User: The target is an N-acetyltransferase from Actinomycetes: MADRKGGGQAGGVGAKIATYLEMTSPDQLRPADPVAGLALEPVAATNPLVRRLHDRIAMPHGWSSLAWSPRRWAEWLATAGWHWVVRVDGQDAGLVSMEERGEGEVAIAVFGLVPEFVGRGYGGYALTLAVRKAWNLPITPPARRIWLHTSTADHPHALPNYRRRGFRPYRTEIEPA

The starting minibinder is: MDPYADMSPAELRRLWRRRFLAVLRRNGLSPDQPNVRAAIDALFDPAPPFDPSVFPEERFSDAGEQ

Modelled complex:
């Protein structure tokens, strides 16, 4: 689970706080103000853009998935059934990937913006749209819980963004160096 | 005796913030680091009901099984 979000870091950084968050009702969503020109566009798992965007998002944070073999990557794509490009004024700005975990559980396995779009106010609305996609996935039974995890190795705004949109922590771990 | 039985949610939040900061310091994590500060602020946001079970125990809550 943690290896899909890329919670590990290359380069021997110290301890980190890992936080697991959930949303258990669509009514918990606190939408961000819309950003003109920002949309989520579906993309097939087989499109090479998925790997390219993943790598650009993951590199600053040292996600362990950067080191996956092509076979390991393909295995992940077979289980992660839904992918969207975050588009900002037609530019490829980020990636959202989701996995159905059975029993109405949806994991947001990847959520991020490529470096040139980080810190410009896009993350709140991008997450708002992602959560709406998750609640409306065509799965059986319908979505009842959306969950994800993040750590202090990720962007400092990630955890506040999840909280502001209505995600609630359900577990916190201190991961030693 | 339950030392938390008479504490308000705000009092519990302040107590657990202090305890969590102590755990962080023992592990070399400082609130002067921006990512650590952002995490503390997000975890102790007063808007939702406070749930102490989210945080590690004082002494031995260091491994997750999820």
């Amino acid at each position: 689970m943690a290896d899909r979000k890329g919670g590990g870091q290359a380069g021997g950084v110290g301890a980190k706080i890992a936080t697991y968050l959930e949303m258990t009702s669509p009514d918990q969503l606190r939408p961000a103000d819309p950003v003109a020109g920002l949309a989520l566009e579906p993309v097939a798992a087989t499109n090479p853009l998925v790997r390219r965007l993943h790598d650009r998002i993951a590199m600053p944070h040292g996600w362990s998935s950067l080191a996956w073999s092509p076979r390991r990557w393909a295995e992940w794509l077979a289980t992660a059934g839904w992918h969207w490009v975050v588009r900002v004024d037609g530019q490829d700005a980020g990636l959202v990937s989701m996995e159905e975990r059975g029993e109405g559980e949806v994991a947001i396995a990847v959520f991020g913006l490529v470096p040139e779009f980080v810190g410009r106010g896009y993350g709140g609305y991008a997450l708002t749209l992602a959560v709406r996609k998750a609640w409306n996935l065509p799965i059986t039974p319908p979505a009842r819980r959306i969950w994800l995890h993040t750590s202090t190795a990720d962007h400092p705004h990630a955890l506040p963004n999840y909280r502001r949109r209505g995600f609630r922590p359900y577990r916190t771990e201190i991961e030693p160096a | 005796m339950d030392p938390y039985a008479d504490m308000s949610p705000a009092e519990l939040r302040r107590l657990w913030r202090r305890r969590f900061l102590a755990v962080l310091r023992r592990n070399g994590l400082s609130p002067d680091q921006p990512n650590v500060r952002a995490a503390i602020d997000a975890l102790f946001d007063p808007a939702p009901p406070f749930d102490p079970s989210v945080f590690p125990e004082e002494r031995f809550s260091d491994a997750g099984e999820q």

Reply: Every structure and outcome here comes from computer prediction, not from measurement.

User: Binder A42, in helix 2, touches target L159 and R163, with a backbone hydrogen bond to the latter. What does A42S do?

Reply: Predicted binding is unchanged. Serine keeps that bond and the contact with target L159, but stops packing against R163. Another small side chain seems tolerable here.

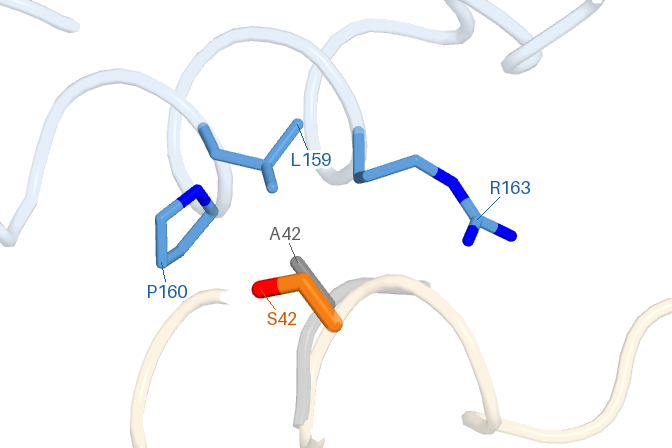
A42S near target L159, P160 and R163, with the old side chain gray, the new orange and the target blue. These views use one predicted model apiece and draw its polar contacts as dashes; a bond that most other predictions lack is treated as absent in the text.

User: And A39L? This helix 2 alanine only grazes target I17, T152 and L159.

Reply: The candidate ties with the start in silico. Leucine reaches all three, but the binder shifts and its F20 loses target I17 and I174, so gains and losses may cancel.

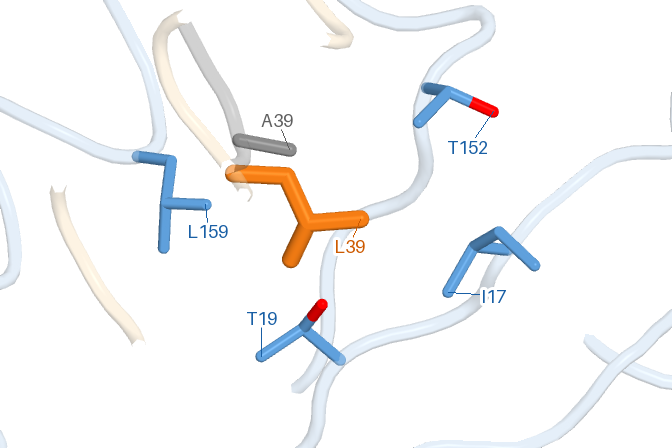
A39L among target I17, T19, T152 and L159.

User: What about V54H+Q66V, both in loops? Binder V54 lies along target P169, Y170 and R171 and pairs backbones with T172; binder Q66 touches target R171.

Reply: Predicted binding stays about the same. Histidine preserves the packing and backbone pairing, while binder V66 finds no lasting contact. That pairing may matter more than the side chain.

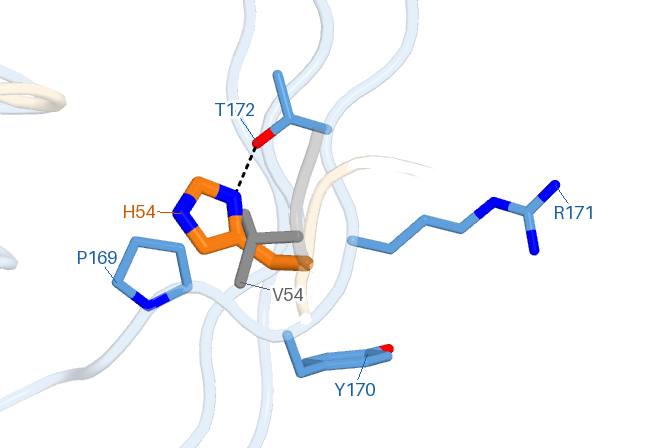
V54H along target P169, Y170, R171 and T172.

User: Binder L43, in helix 2, rests against target P169 and T172. How does L43H fare?

Reply: It underperforms the start in silico, and the binder cannot be placed reliably. A polar ring probably suits this patch less than leucine does.

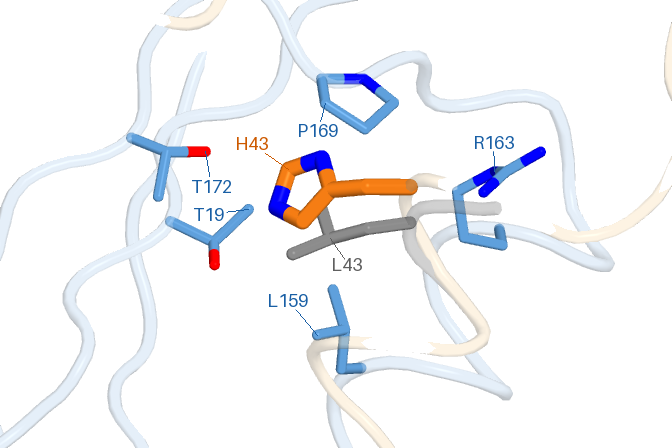
L43H near target P169 and T172.

User: What happens with V23A, where the helix 1 valine just brushes target I174?

Reply: Predicted binding is improved, making this the running best. Alanine hardly touches the target either, but binder L24 gains target I174, binder A39 gains target I17, and binder D45 forms a salt bridge with target R163. Although some other contacts go, less bulk may let the helices settle better.

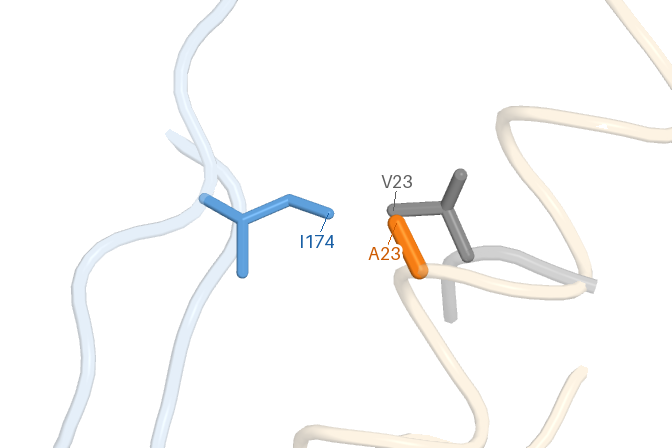
V23A beside target I174.

User: On that background, what about A42L+L43Y? The alanine meets target L159 and R163, the leucine target P169 and T172.

Reply: The pair underperforms in silico. Both positions keep their partners and tyrosine hydrogen-bonds to target T19 and T172, but binder F20 loses target I174 and binder A39 loses target I17. Added bulk may disturb the fit, though neither substitution is isolated.

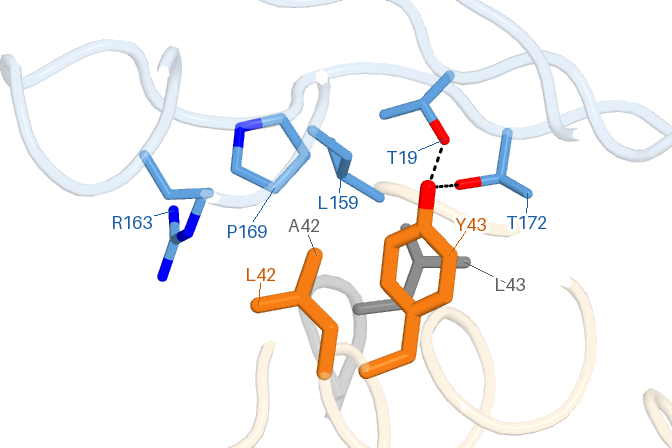
A42L+L43Y near target T19, L159, R163 and T172.

User: And N35F+L43Q? In helix 2, binder N35 hydrogen-bonds to the target backbone at T152 and D154 and touches P156; binder L43 meets target P169 and T172.

Reply: Predicted binding is sharply reduced, with no dependable bound arrangement. Losing asparagine's hydrogen bonds, leucine's nonpolar packing or both could be responsible.

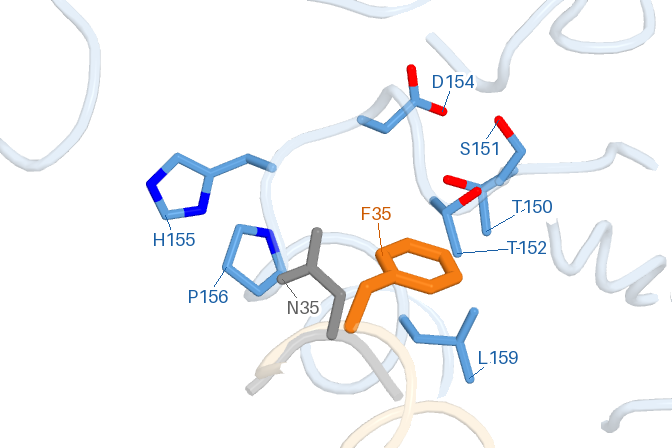
N35F near target T152, D154 and P156.

User: The binder's loop residue R59 sits near target R171, another positive charge. What does R59Q do?

Reply: It outperforms the running best in silico and is carried forward. Glutamine lies against target E173 and I174 and hydrogen-bonds to the I174 backbone, while binder F60 gains target T172. Removing the repulsion probably lets the loop approach.

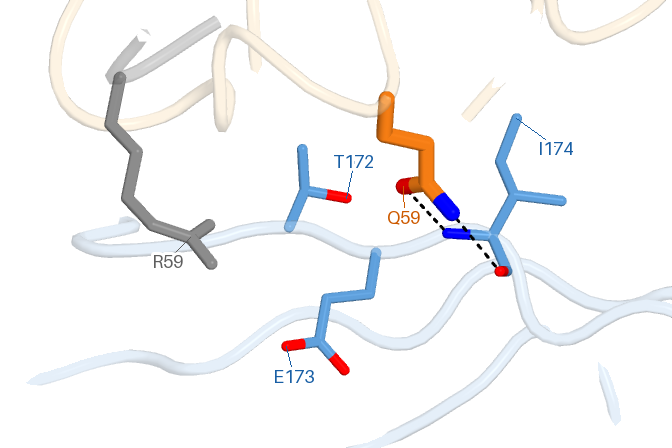
R59Q near target E173 and I174, with the old binder overlaid on the new pose.

User: How about N35Q, lengthening the amide that bonds to the target backbone at T152 and D154?

Reply: Predicted binding holds level. Glutamine still touches target T152 and P156 but loses the hydrogen bonds, suggesting they are dispensable when the packing remains.

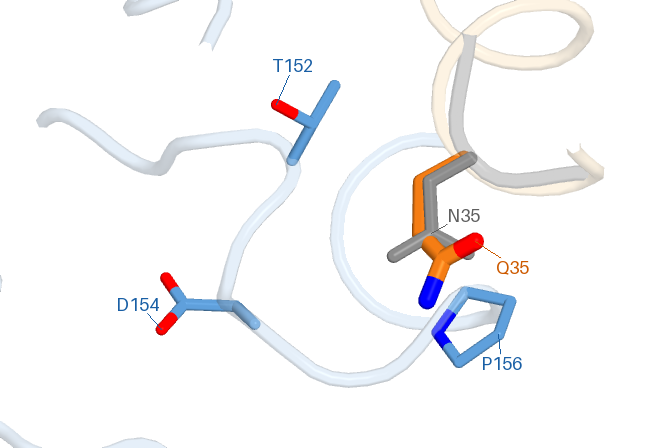
N35Q beside target T152, D154 and P156.

User: What of N27L+A42L? Binder N27, in helix 1, touches target I174, and binder A42 meets target L159 and R163.

Reply: This candidate underperforms badly in silico, and its placement is uncertain. Leucine may crowd binder position 42, but the effects of the two substitutions cannot be separated.

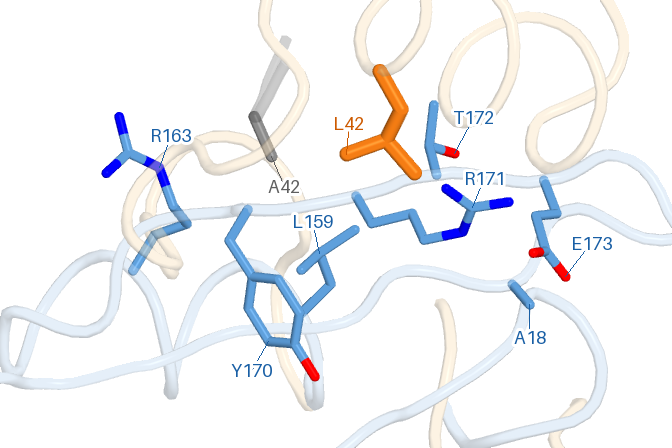
A42L near target L159 and R163, with the variant overlaid on the earlier pose.

User: And L24P+F55W? Binder L24, in helix 1, contacts target I17 and I174; the binder's loop residue F55 contacts target T172.

Reply: Predicted binding is greatly reduced, and no convincing complex emerges. Proline probably disrupts the helix and its packing, though the larger tryptophan could contribute.

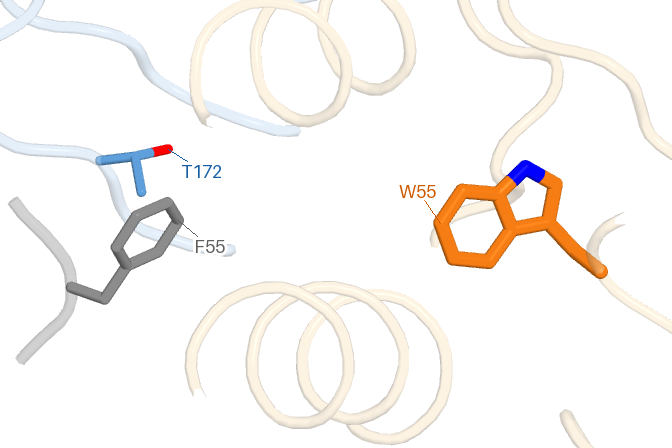
F55W beside target T172, with the variant overlaid on the earlier pose.

User: Binder N27 leans on target I174. What does N27F change?

Reply: In silico, it matches the running best. The ring touches target I174 and P176, but binder L24 loses target I174 and binder V36 loses target I17, perhaps an even trade.

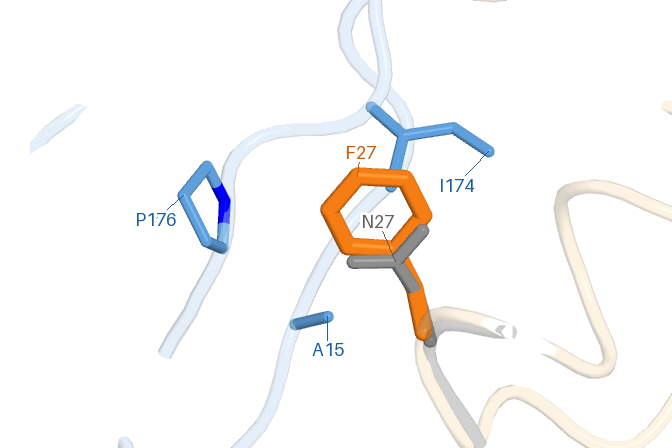
N27F near target A15, I174 and P176.

User: The binder's loop residue F60 covers target T172 and I174. How does F60R do?

Reply: It underperforms by a wide margin in silico. Arginine finds no stable partner, and binder Q59 loses its hold on target I174. The ring probably anchors this loop, and a positive charge may also be unwelcome near target R171.

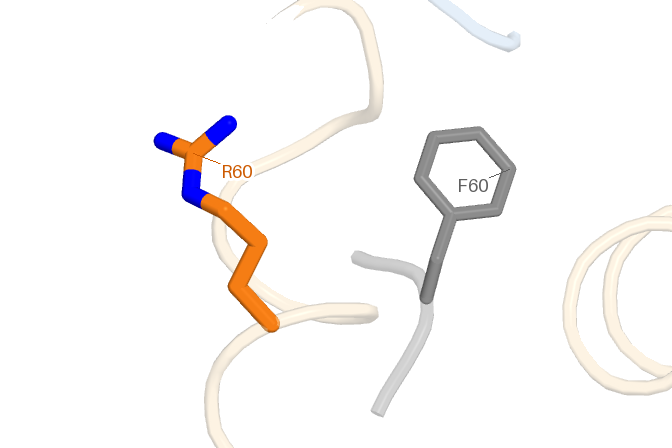
F60R, with the old binder overlaid on the new pose and no target residue close enough to draw.

User: What about L24Y, at the leucine touching target I17 and I174?

Reply: Predicted binding falls steeply, leaving no trustworthy pose. Tyrosine may be too large or too polar for a spot that leucine fits.

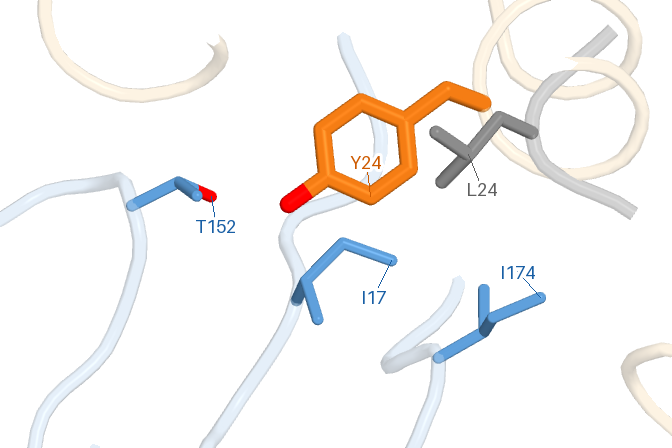
L24Y near target I17, T152 and I174.

User: And L29E? This binder loop leucine lies against target A15, K16 and I17.

Reply: The candidate strongly underperforms in silico. Glutamate hydrogen-bonds to the backbone of target A15 but gives up the packing, which suggests this site needs a hydrophobic side chain.

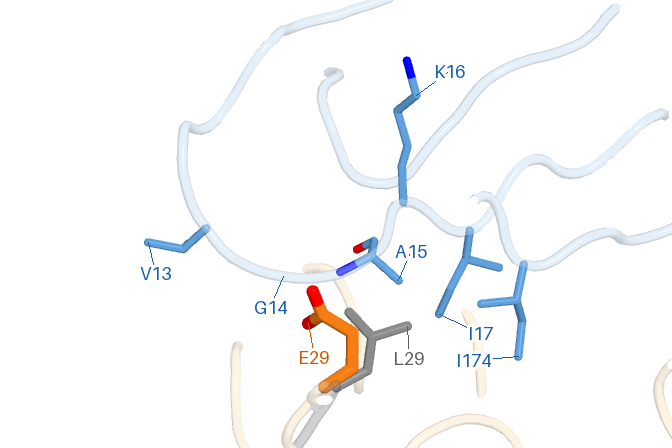
L29E beside target A15, K16 and I17.

User: Binder P56, in a loop, skims target R171 and T172. What follows from P56Y?

Reply: Predicted binding is reduced. Tyrosine makes no persistent contact, and binder A42 loses its backbone hydrogen bond to target R163. Proline's rigidity may help shape the loop.

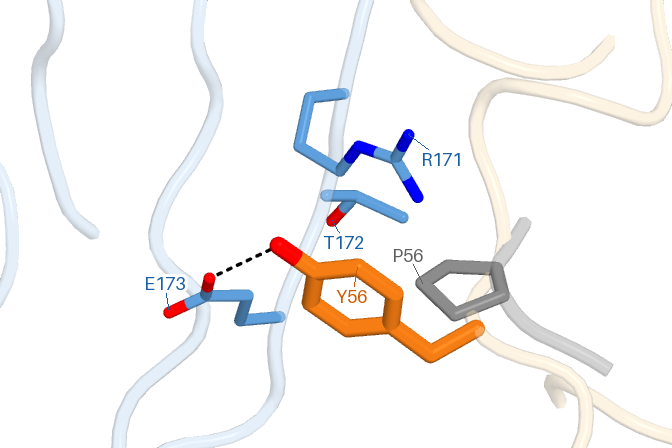
P56Y near target R171, T172 and E173.

User: How about P48E, where the loop proline scarcely reaches target R168?

Reply: Predicted binding is improved, and the substitution joins the running best. Glutamate forms salt bridges with target R30 and R163. Pairing with these positive charges apparently outweighs some lost binder packing against target I17 and P160.

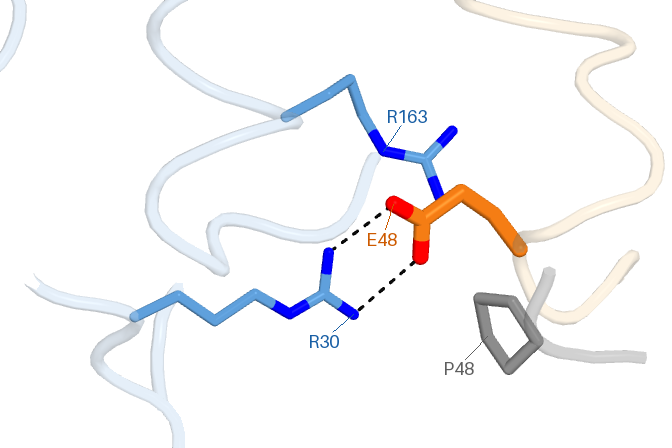
P48E near target R30 and R163, with the old binder overlaid on the new pose.

User: What does A42V+E57P do? Binder A42 touches target L159 and hydrogen-bonds to R163; the binder's loop residue E57 has no steady partner.

Reply: The pair outperforms the running best in silico and is kept. Valine nestles against target L159, P160 and R163, while proline has no lasting target contact. Valine may fill the space better, proline may stiffen the loop, or both may help.

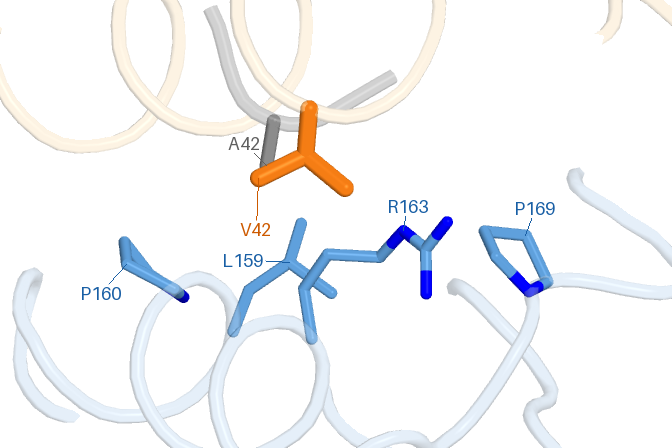
A42V against target L159, P160 and R163.

User: Which design is best overall, and what does this target want from a binder?

Reply: The best carries V23A+A42V+P48E+E57P+R59Q and far outperforms the start in silico, with a confidently modelled interface: MDPYADMSPAELRRLWRRRFLAALRRNGLSPDQPNVRAAIDVLFDPAEPFDPSVFPPEQFSDAGEQ

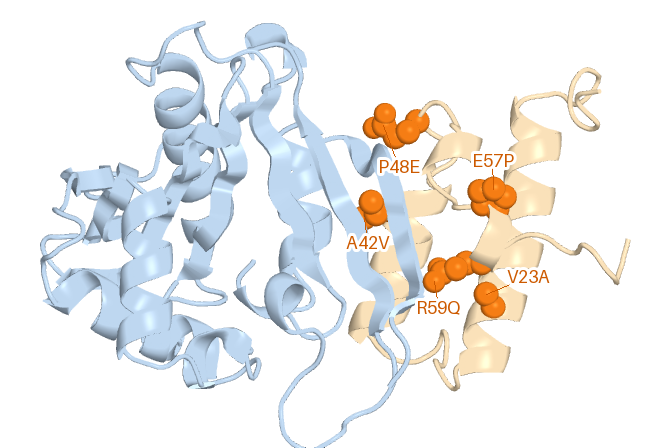
The final complex, with the target pale blue, the binder pale orange and side chains that differ from the start as orange spheres.

The predictions favor hydrophobic side chains around target I17 and I174, notably leucine at binder positions 24 and 29 and phenylalanine at 60, with a small residue at 23. In helix 2, they favor leucine at 43 against target P169 and T172, and accept either amide at 35. Alanine, serine or valine fits at 42, though valine appears only alongside P57.

In the binder's loops, they favor backbone pairing between position 54 and target T172, proline at 56, glutamate at 48 facing target R30 and R163, and neutral glutamine at 59.

They disfavor positive charge near target R171, charged replacements for binder L29 or F60, tyrosine at 24 or 56, and histidine at 43. Leucine at 42, proline at 24 and other polar residues at 43 also look unfavorable, but only on the evidence of paired substitutions.